# Reshaping a minibinder against an IS200/IS605 family transposase

The surface that the binder covers is a helical patch of aliphatic and aromatic side chains, bordered by lysines and arginines and interrupted by a glutamate. It belongs to an IS200/IS605 family transposase from a Candidatus Woesearchaeota archaeon.

Target sequence, possibly a single domain: MENTYLNFNHSIGTNFWHLEWCPKYRYKIFRKEKNKNFCIIALYEAAKRYEIEFKTLNVQEDHLHAVASHLHAVASLPKGMSDVKAVNLLKGFTSFLLFRLVSNFRKRYPKGYLWSQGYFSATVGFSDLEKTIDYVNNQDAHHCLVSN

Starting minibinder, 72 residues: MDEKEKLQFKLFLRYPKFLKGMSKETIRKFLSLLGYSEESIEFVIKQLENKSPEEIEKLRKILIDEGVIPKE

Folding the sequences together gives this model.
């Protein structure tokens, strides 16, 4: 029996997740700001459709370190949704839209797999929520300061 | 303001900074793929073309005060 306290309305901070994943082959697919914006909007639209709430969301590109694009988020998941389900829904929705919006992605991903299969997830305790949100947000601020 | 118009302004104001740099063709394709009607898409395009950033922020404040969109 799953405990309803692990669901959104009955648990102190137990349904908050730190999520990370990256494109297959770790290409820098979000170097163009337009493509990053497509991904961000697609994620918020997917979240609305699947009743996922992003507490924060960061789609990163780091030009200085040759690090691939990657996504960081802190999200609240609806009752009965696993982190596996949430990530699969978000990956599927964004992949569908991005392949149709960005024509060169089909060239880079001819088999149609935009995202790497793996992802990182960790539950975020209620007392750690704001610290985790700040950590995810400060990734963008750090990169913006470096890019000056 | 009727309910249809409220929904159209909510859509327009949800993503204006992300949409502003896109061509009309791109906006149409993107919002159509998201399932928005042609009527709402053309509304958003018209607002983006016809409003300065100052006018957009004035409109946002008005709609927040009326409870159409959240304060954030």
């Amino acid at each position: 029996m799953e405990n309803t306290y692990l669901n959104f309305n009955h648990s102190i901070g137990t349904n908050f997740w730190h999520l990370e994943w990256c494109p297959k082959y770790r290409y820098k697919i979000f170097r163009k700001e337009k493509n990053k914006n497509f991904c961000i909007i697609a994620l918020y639209e997917a979240a609305k459709r699947y009743e996922i709430e992003f507490k924060t969301l960061n789609v990163q590109e780091d030009h200085l370190h040759a690090v691939a694009s990657h996504l960081h988020a802190v999200a609240s998941l609806p009752k009965g949704m696993s982190d596996v389900k949430a990530v699969n829904l978000l990956k599927g929705f964004t992949s569908f839209l991005l392949f149709r919006l960005v024509s060169n992605f089909r060239k880079r991903y001819p088999k149609g797999y935009l995202w790497s299969q793996g992802y990182f997830s960790a539950t975020v305790g209620f007392s750690d929520l704001e610290k985790t949100i700040d950590y995810v947000n400060n990734q963008d601020a750090h990169h913006c300061l470096v890019s000056n | 303001m009727d309910e249809k118009e409220k929904l159209q302004f909510k859509l327009f104001l949800r993503y204006p900074k992300f949409l502003k740099g896109m061509s009309k063709e791109t906006i149409r394709k993107f919002l159509s793929l998201l399932g928005y009607s042609e009527e709402s898409i053309e509304f958003v395009i018209k607002q983006l073309e016809n409003k300065s950033p100052e006018e957009i922020e004035k409109l946002r404040k008005i709609l927040i005060d009326e409870g159409v969109i959240p304060k954030e």

All structures and binding effects here are computed, not measured. Each variant is compared with the template, the best design so far, and its swaps carry forward only if it becomes the new template. Swaps always refer to the binder.

## 1. p.Tyr15Ala/p.Phe18Ile

If p.Tyr15Ala/p.Phe18Ile is introduced, binding is predicted to weaken. In the template's first helix, Tyr15 lies against target Ile41 and hydrogen-bonds to Glu45, while Phe18 covers target Asn37, Ile40 and Ile41. The variant cannot be placed reliably. Removing both rings plausibly uncovers Ile41, though neither swap can be blamed alone.

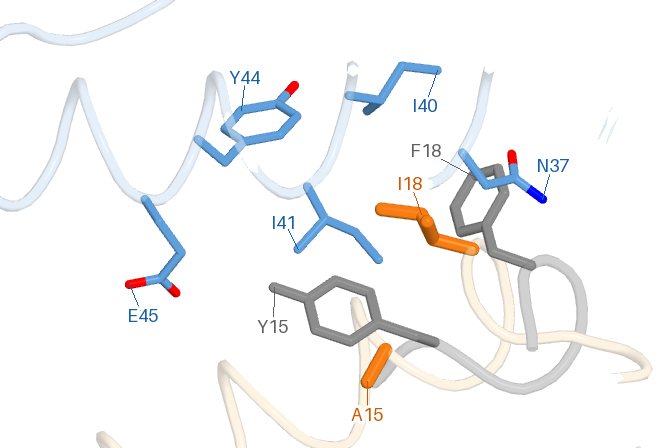
The p.Tyr15Ala/p.Phe18Ile swaps near target Ile41 and Glu45, with old side chains gray, new ones orange and target residues blue. These views use one predicted model apiece and draw its polar contacts as dashes; the text counts only contacts that most of the models share.

## 2. p.Leu33Phe/p.Leu34Glu

Computed against the template, p.Leu33Phe/p.Leu34Glu is strongly negative for binding. These leucines in the second helix together cover target Phe93, Leu97 and Leu101. No dependable pose emerges, but the new glutamate would probably put charge on a nonpolar patch, beside the like charge of target Glu45.

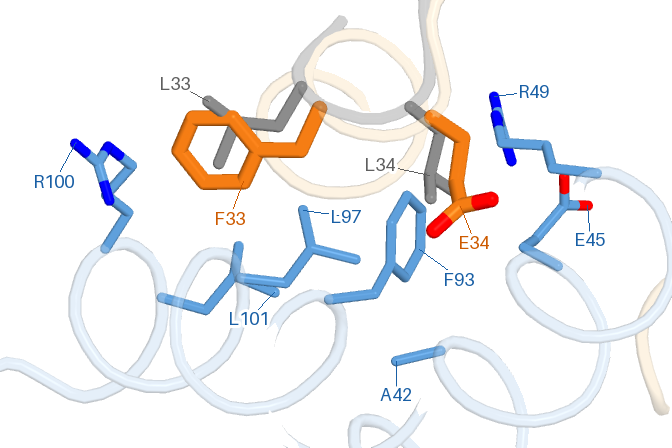
The p.Leu33Phe/p.Leu34Glu variant laid onto the template's pose, near target Glu45, Phe93 and Leu97.

## 3. p.Phe30Tyr/p.Leu33Phe

Against the template, p.Phe30Tyr/p.Leu33Phe loses on predicted binding. Binder Phe30, in the second helix, nestles among target Phe38, Ile41 and Leu101. The variant's placement is uncertain; a buried hydroxyl at 30 or extra bulk at 33 could each be responsible.

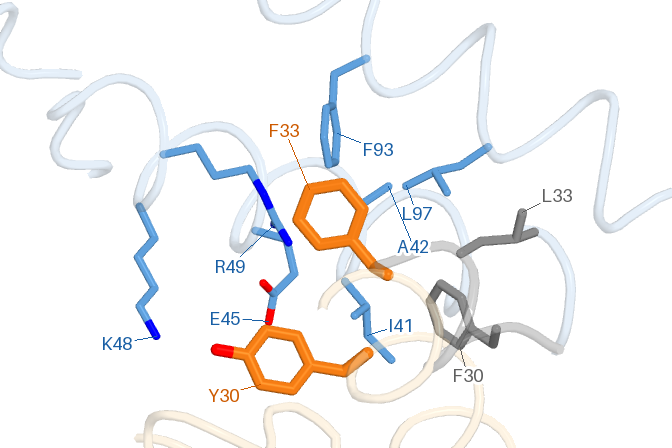
The p.Phe30Tyr/p.Leu33Phe variant laid onto the template's pose, near target Ile41 and Leu97.

## 4. p.Tyr15His

The p.Tyr15His variant is modelled as a worse binder than the template. Its contacts are unresolved. Histidine is shorter and more polar than tyrosine, so it may be less suited to covering target Ile41 while engaging Glu45.

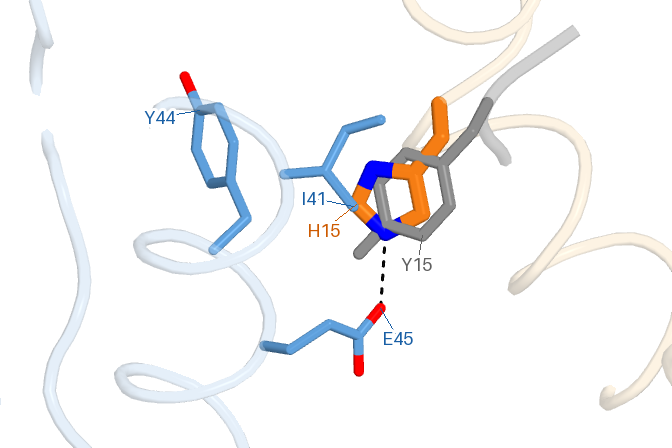
The p.Tyr15His swap beside target Ile41, Tyr44 and Glu45.

## 5. p.Arg14Leu

If p.Arg14Leu is introduced, binding is expected to weaken sharply. Binder Arg14, in the first helix, sits near the like charge of target Lys48, so a neutral replacement might seem helpful. Yet the variant finds no reliable pose, and the contacts do not explain the loss.

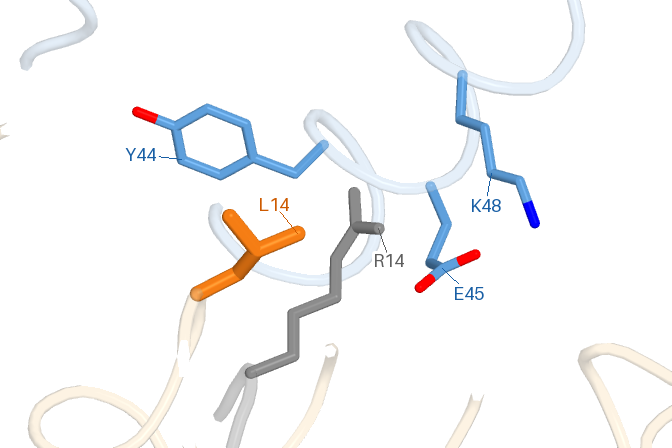
The p.Arg14Leu swap near target Tyr44, Glu45 and Lys48.

## 6. p.Leu33Thr

The computed effect of p.Leu33Thr on binding is strongly negative. Binder Leu33 rests on target Leu97, Arg100 and Leu101. Although the new contacts are unknown, short, polar threonine probably cannot span this patch, and its beta branch is unfavorable in a helix.

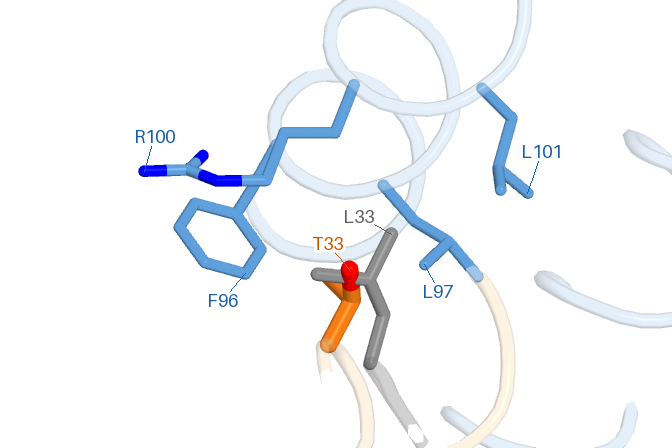
The p.Leu33Thr swap facing target Leu97, Arg100 and Leu101.

## 7. p.Tyr36Thr

Against the template, p.Tyr36Thr is predicted to lose on binding. Tyr36 extends from a binder loop to lean on target Glu45 and hydrogen-bond to it. The variant has no trustworthy pose, but threonine's hydroxyl presumably falls short of the carboxylate.

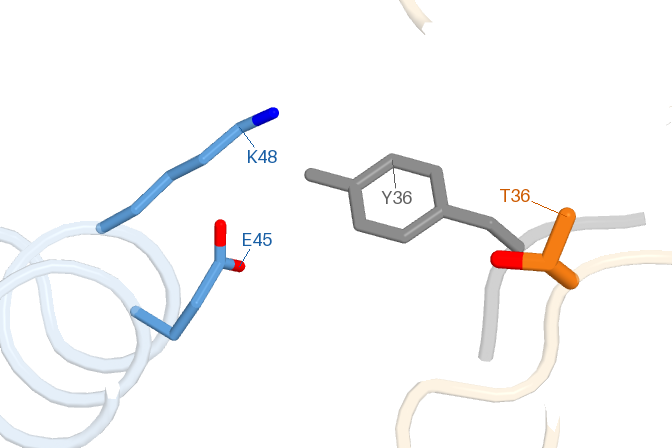
The p.Tyr36Thr swap near target Glu45 and Lys48.

## 8. p.Phe18Tyr/p.Leu31Phe

The p.Phe18Tyr/p.Leu31Phe variant is modelled as a far better binder and becomes the template. Binder Tyr18 covers target Asn37, Ile40 and Ile41 just as phenylalanine does, and position 31, in the second helix, makes no consistent target contact before or after. The hydroxyl may suit the interface rim, or Phe31 may firm up the binder's core; the contacts do not decide.

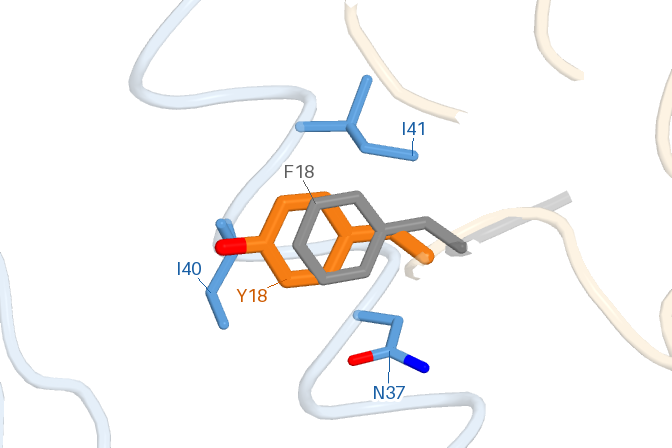
The p.Phe18Tyr swap against target Asn37, Ile40 and Ile41.

## 9. p.Thr26Asp/p.Glu72Leu

If p.Thr26Asp/p.Glu72Leu is introduced, predicted binding improves, giving a new template. In the second helix, Asp26 keeps threonine's contact with target Phe38 and adds a salt bridge to Lys34. Binder Met22 and Phe30 also gain target Asn37 and Ala42, respectively. The binder's terminal position, 72, has no stable contact in either form. Charge pairing is a plausible cause, although it is not isolated.

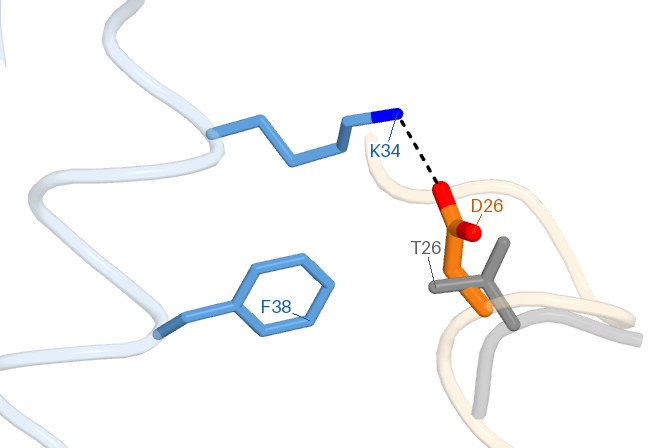
The p.Thr26Asp swap beside target Lys34 and Phe38.

## 10. p.Phe31Tyr/p.Leu33Arg

Computed against the template, p.Phe31Tyr/p.Leu33Arg is heavily negative for binding. Either ring at 31 only grazes the target. Binder Arg33 gives up target Leu97 and Leu101 and brings positive charge close to Arg100, whose backbone loses its hydrogen bond from binder Lys29. Repulsion and lost nonpolar contact probably contribute.

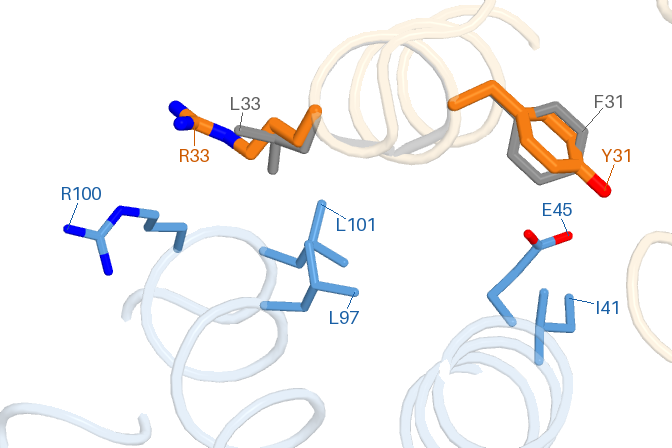
The p.Phe31Tyr/p.Leu33Arg swaps near target Ile41, Leu97 and Arg100.

## 11. p.Tyr15His/p.Tyr36Glu

Against the template, p.Tyr15His/p.Tyr36Glu loses on modelled binding. His15 keeps tyrosine's partners, including the hydrogen bond to target Glu45, but Glu36 disengages from that residue, perhaps repelled. Binder Tyr18 loses its backbone hydrogen bond to target Asn37, and binder Leu19 leaves target Ile41. Gains elsewhere, including a salt bridge from binder Arg14 to target Glu45, apparently fail to compensate.

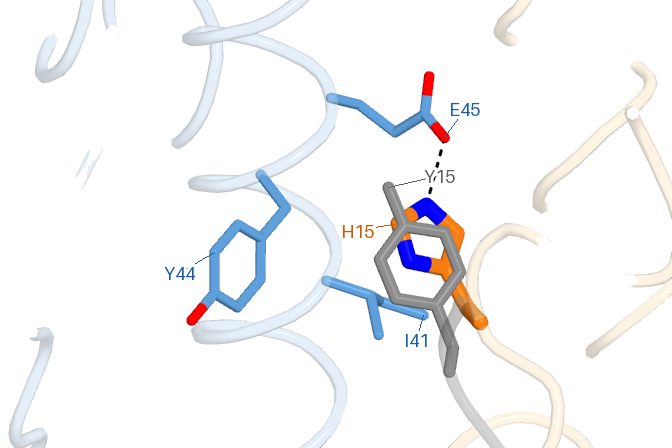
The p.Tyr15His swap against target Ile41, Tyr44 and Glu45.

## 12. p.Tyr18Leu/p.Leu33Met

The p.Tyr18Leu/p.Leu33Met variant is predicted to be a far worse binder than the template. Both side chains keep their target neighbors, but the hydrogen bonds from binder positions 18 and 29 disappear. Binder Leu19 and Met22 also lose target Ile41 and Asn37, respectively, though binder Phe31 gains Ile41. The fit seems to loosen beyond the swapped sites.

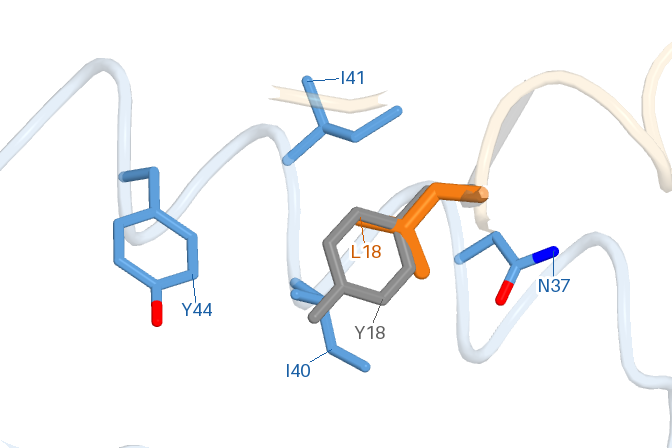
The p.Tyr18Leu swap beside target Asn37, Ile40 and Ile41.

## 13. p.Arg14Ile/p.Lys17Leu

If p.Arg14Ile/p.Lys17Leu is introduced, binding is expected to weaken. Both original residues only skim the target from the first helix. Leu17 remains peripheral, but Ile14 settles on target Ile41 and the binder shifts. Binder Lys10 now pairs with target Glu45, while binder Tyr15 loses its hydrogen bond there and its hold on target Ile41 and Tyr44. The added nonpolar surface may encourage a poorer arrangement.

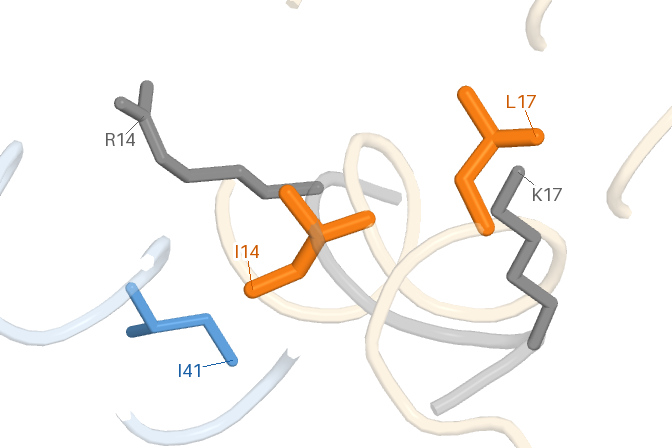
The p.Arg14Ile/p.Lys17Leu swaps near target Ile41, with the old binder laid onto the new pose.

## 14. p.Tyr15Phe/p.Leu34Tyr

The computed effect of p.Tyr15Phe/p.Leu34Tyr on binding is strongly negative, with no clear pose. Phe15 lacks the hydroxyl that bonds to target Glu45, and Tyr34 may be too large for leucine's place against target Phe93 and Leu97. Their contributions cannot be separated.

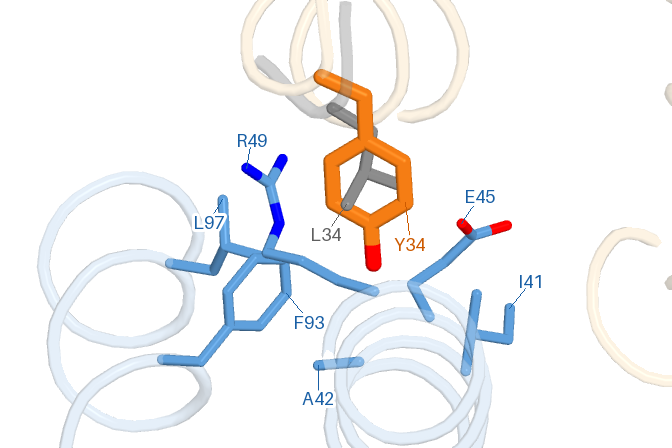
The p.Leu34Tyr swap among target Glu45, Arg49, Phe93 and Leu97.

## 15. p.Phe30Asn/p.Leu34Phe

Against the template, p.Phe30Asn/p.Leu34Phe loses heavily on predicted binding. The variant's position on the target is unresolved. Asn30 substitutes a small amide for the ring amid target Phe38, Ile41, Ala42 and Leu101, probably leaving a gap, while Phe34 may crowd target Phe93.

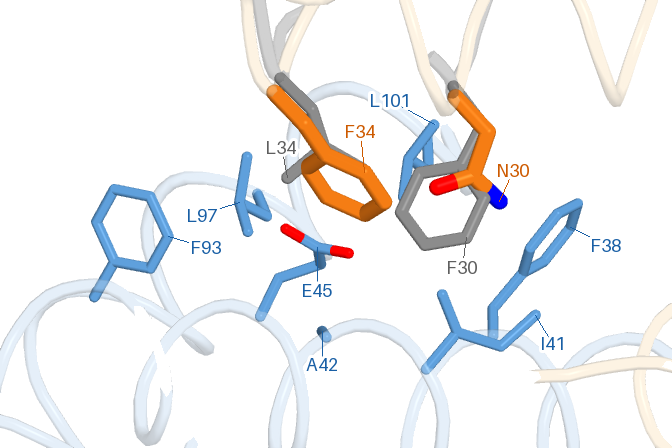
The p.Phe30Asn/p.Leu34Phe swaps facing target Phe38, Ile41, Phe93 and Leu101.

## 16. p.Tyr18Leu

The p.Tyr18Leu variant is modelled as a much worse binder than the template. Leucine still touches target Asn37, Ile40 and Ile41, but the backbone hydrogen bond to Asn37 vanishes, and binder Leu19 and Met22 lose the same contacts as in variant 12. This swap thus suffices for a large loss without p.Leu33Met, suggesting that the tyrosine helps seat its neighbors.

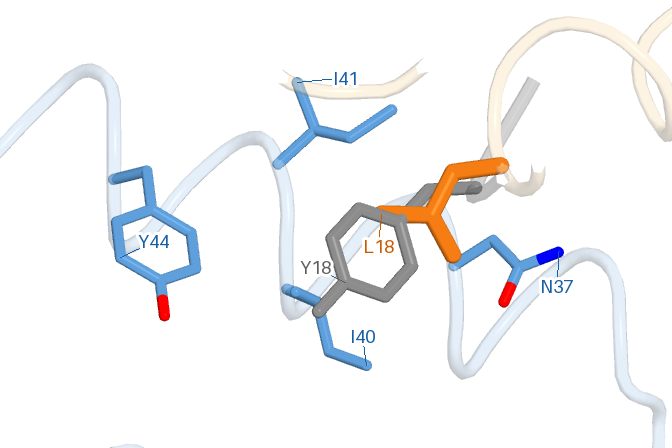
The lone p.Tyr18Leu swap near target Asn37, Ile40, Ile41 and Tyr44.

## 17. p.Tyr36Ser

If p.Tyr36Ser is introduced, predicted binding weakens. Serine loses tyrosine's contact and hydrogen bond with target Glu45, although binder Leu72 gains target Tyr44. As with threonine, a hydroxyl seems insufficient without the ring's reach.

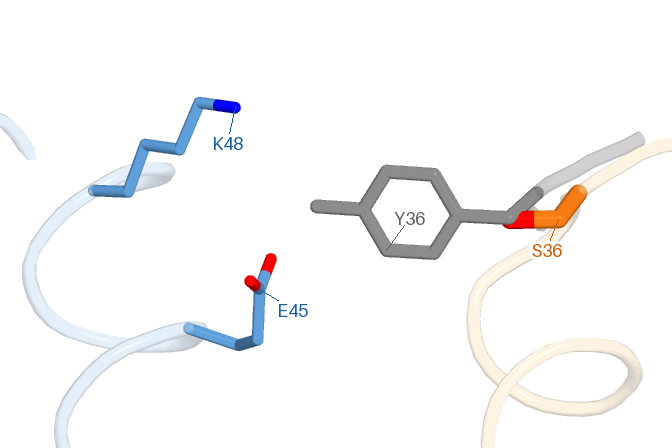
The p.Tyr36Ser swap near target Glu45 and Lys48.

## 18. p.Val68Glu

Computed against the template, p.Val68Glu is positive for binding, and this variant becomes the template. Neither residue at this loop position holds a lasting target contact, but binder Leu72 now rests on target Tyr44. Glutamate may reposition the tail. The same contact appears in the losing p.Tyr36Ser variant, however, so it does not guarantee a gain.

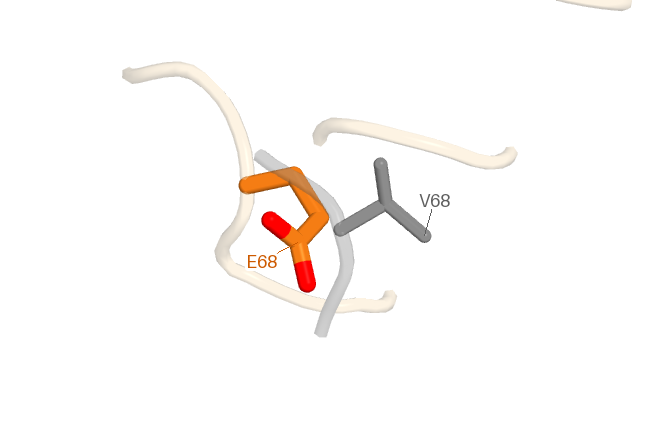
The p.Val68Glu swap, with no target residue near enough to draw.

## 19. p.Lys29Glu/p.Tyr36His

Against the template, p.Lys29Glu/p.Tyr36His is expected to lose on binding by a wide margin. In the second helix, Glu29 still touches target Leu101 but cannot donate lysine's hydrogen bond to the Arg100 backbone. His36 lets go of target Glu45, and the backbone of binder Leu34 loses its bond to target Arg49. Either swap or both may be responsible.

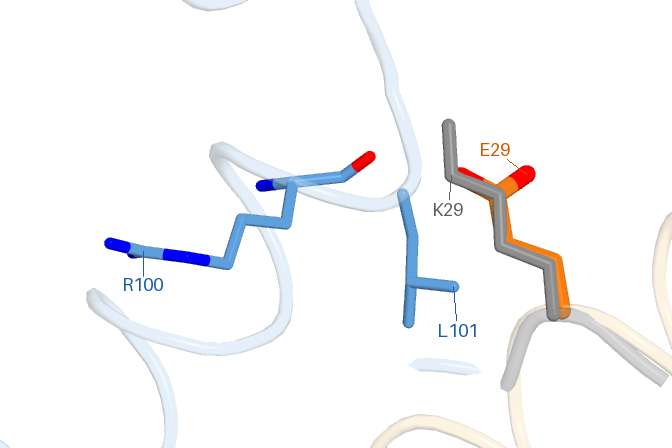
The p.Lys29Glu swap beside target Arg100 and Leu101.

## What this target wants from a binder

The best design is variant 18, predicted to bind far better than the start and modelled with a confident interface. It carries p.Phe18Tyr/p.Thr26Asp/p.Leu31Phe/p.Val68Glu/p.Glu72Leu.

Final sequence: MDEKEKLQFKLFLRYPKYLKGMSKEDIRKFFSLLGYSEESIEFVIKQLENKSPEEIEKLRKILIDEGEIPKL

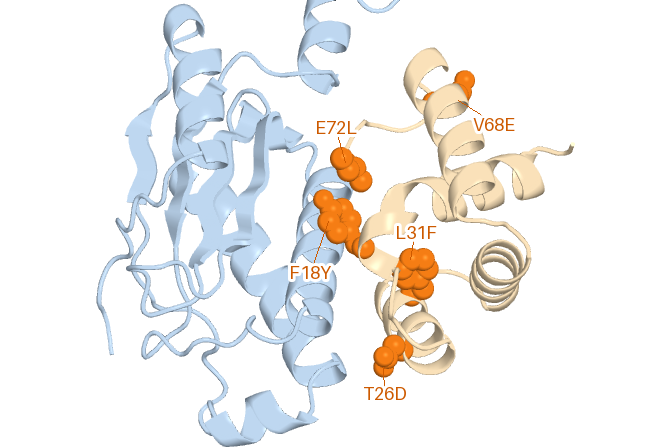
The whole final complex, with the target pale blue, the binder pale orange and side chains that differ from the start as orange spheres.

The predictions favor a nonpolar center, with binder Phe30, Leu33 and Leu34 covering target Phe38, Ile41, Phe93, Leu97 and Leu101. Around it they favor tyrosines: Tyr15 and Tyr36 hydrogen-bonding to target Glu45, and Tyr18 lying across target Asn37, Ile40 and Ile41, supported by binder Leu19 and Met22. At the rim, binder Asp26 pairs with target Lys34, Lys29 bonds to the backbone of target Arg100, and Leu72 meets target Tyr44, although none of these positions is tested alone. Glu68 appears to help the binder indirectly.

The predictions disfavor shrinking the tyrosines, placing polar or charged side chains in the center, and replacing binder Arg14 with an aliphatic residue. Aromatic rings at binder positions 33 and 34 also fare poorly, though they appear only in paired swaps, so leucine remains the best-supported choice at both.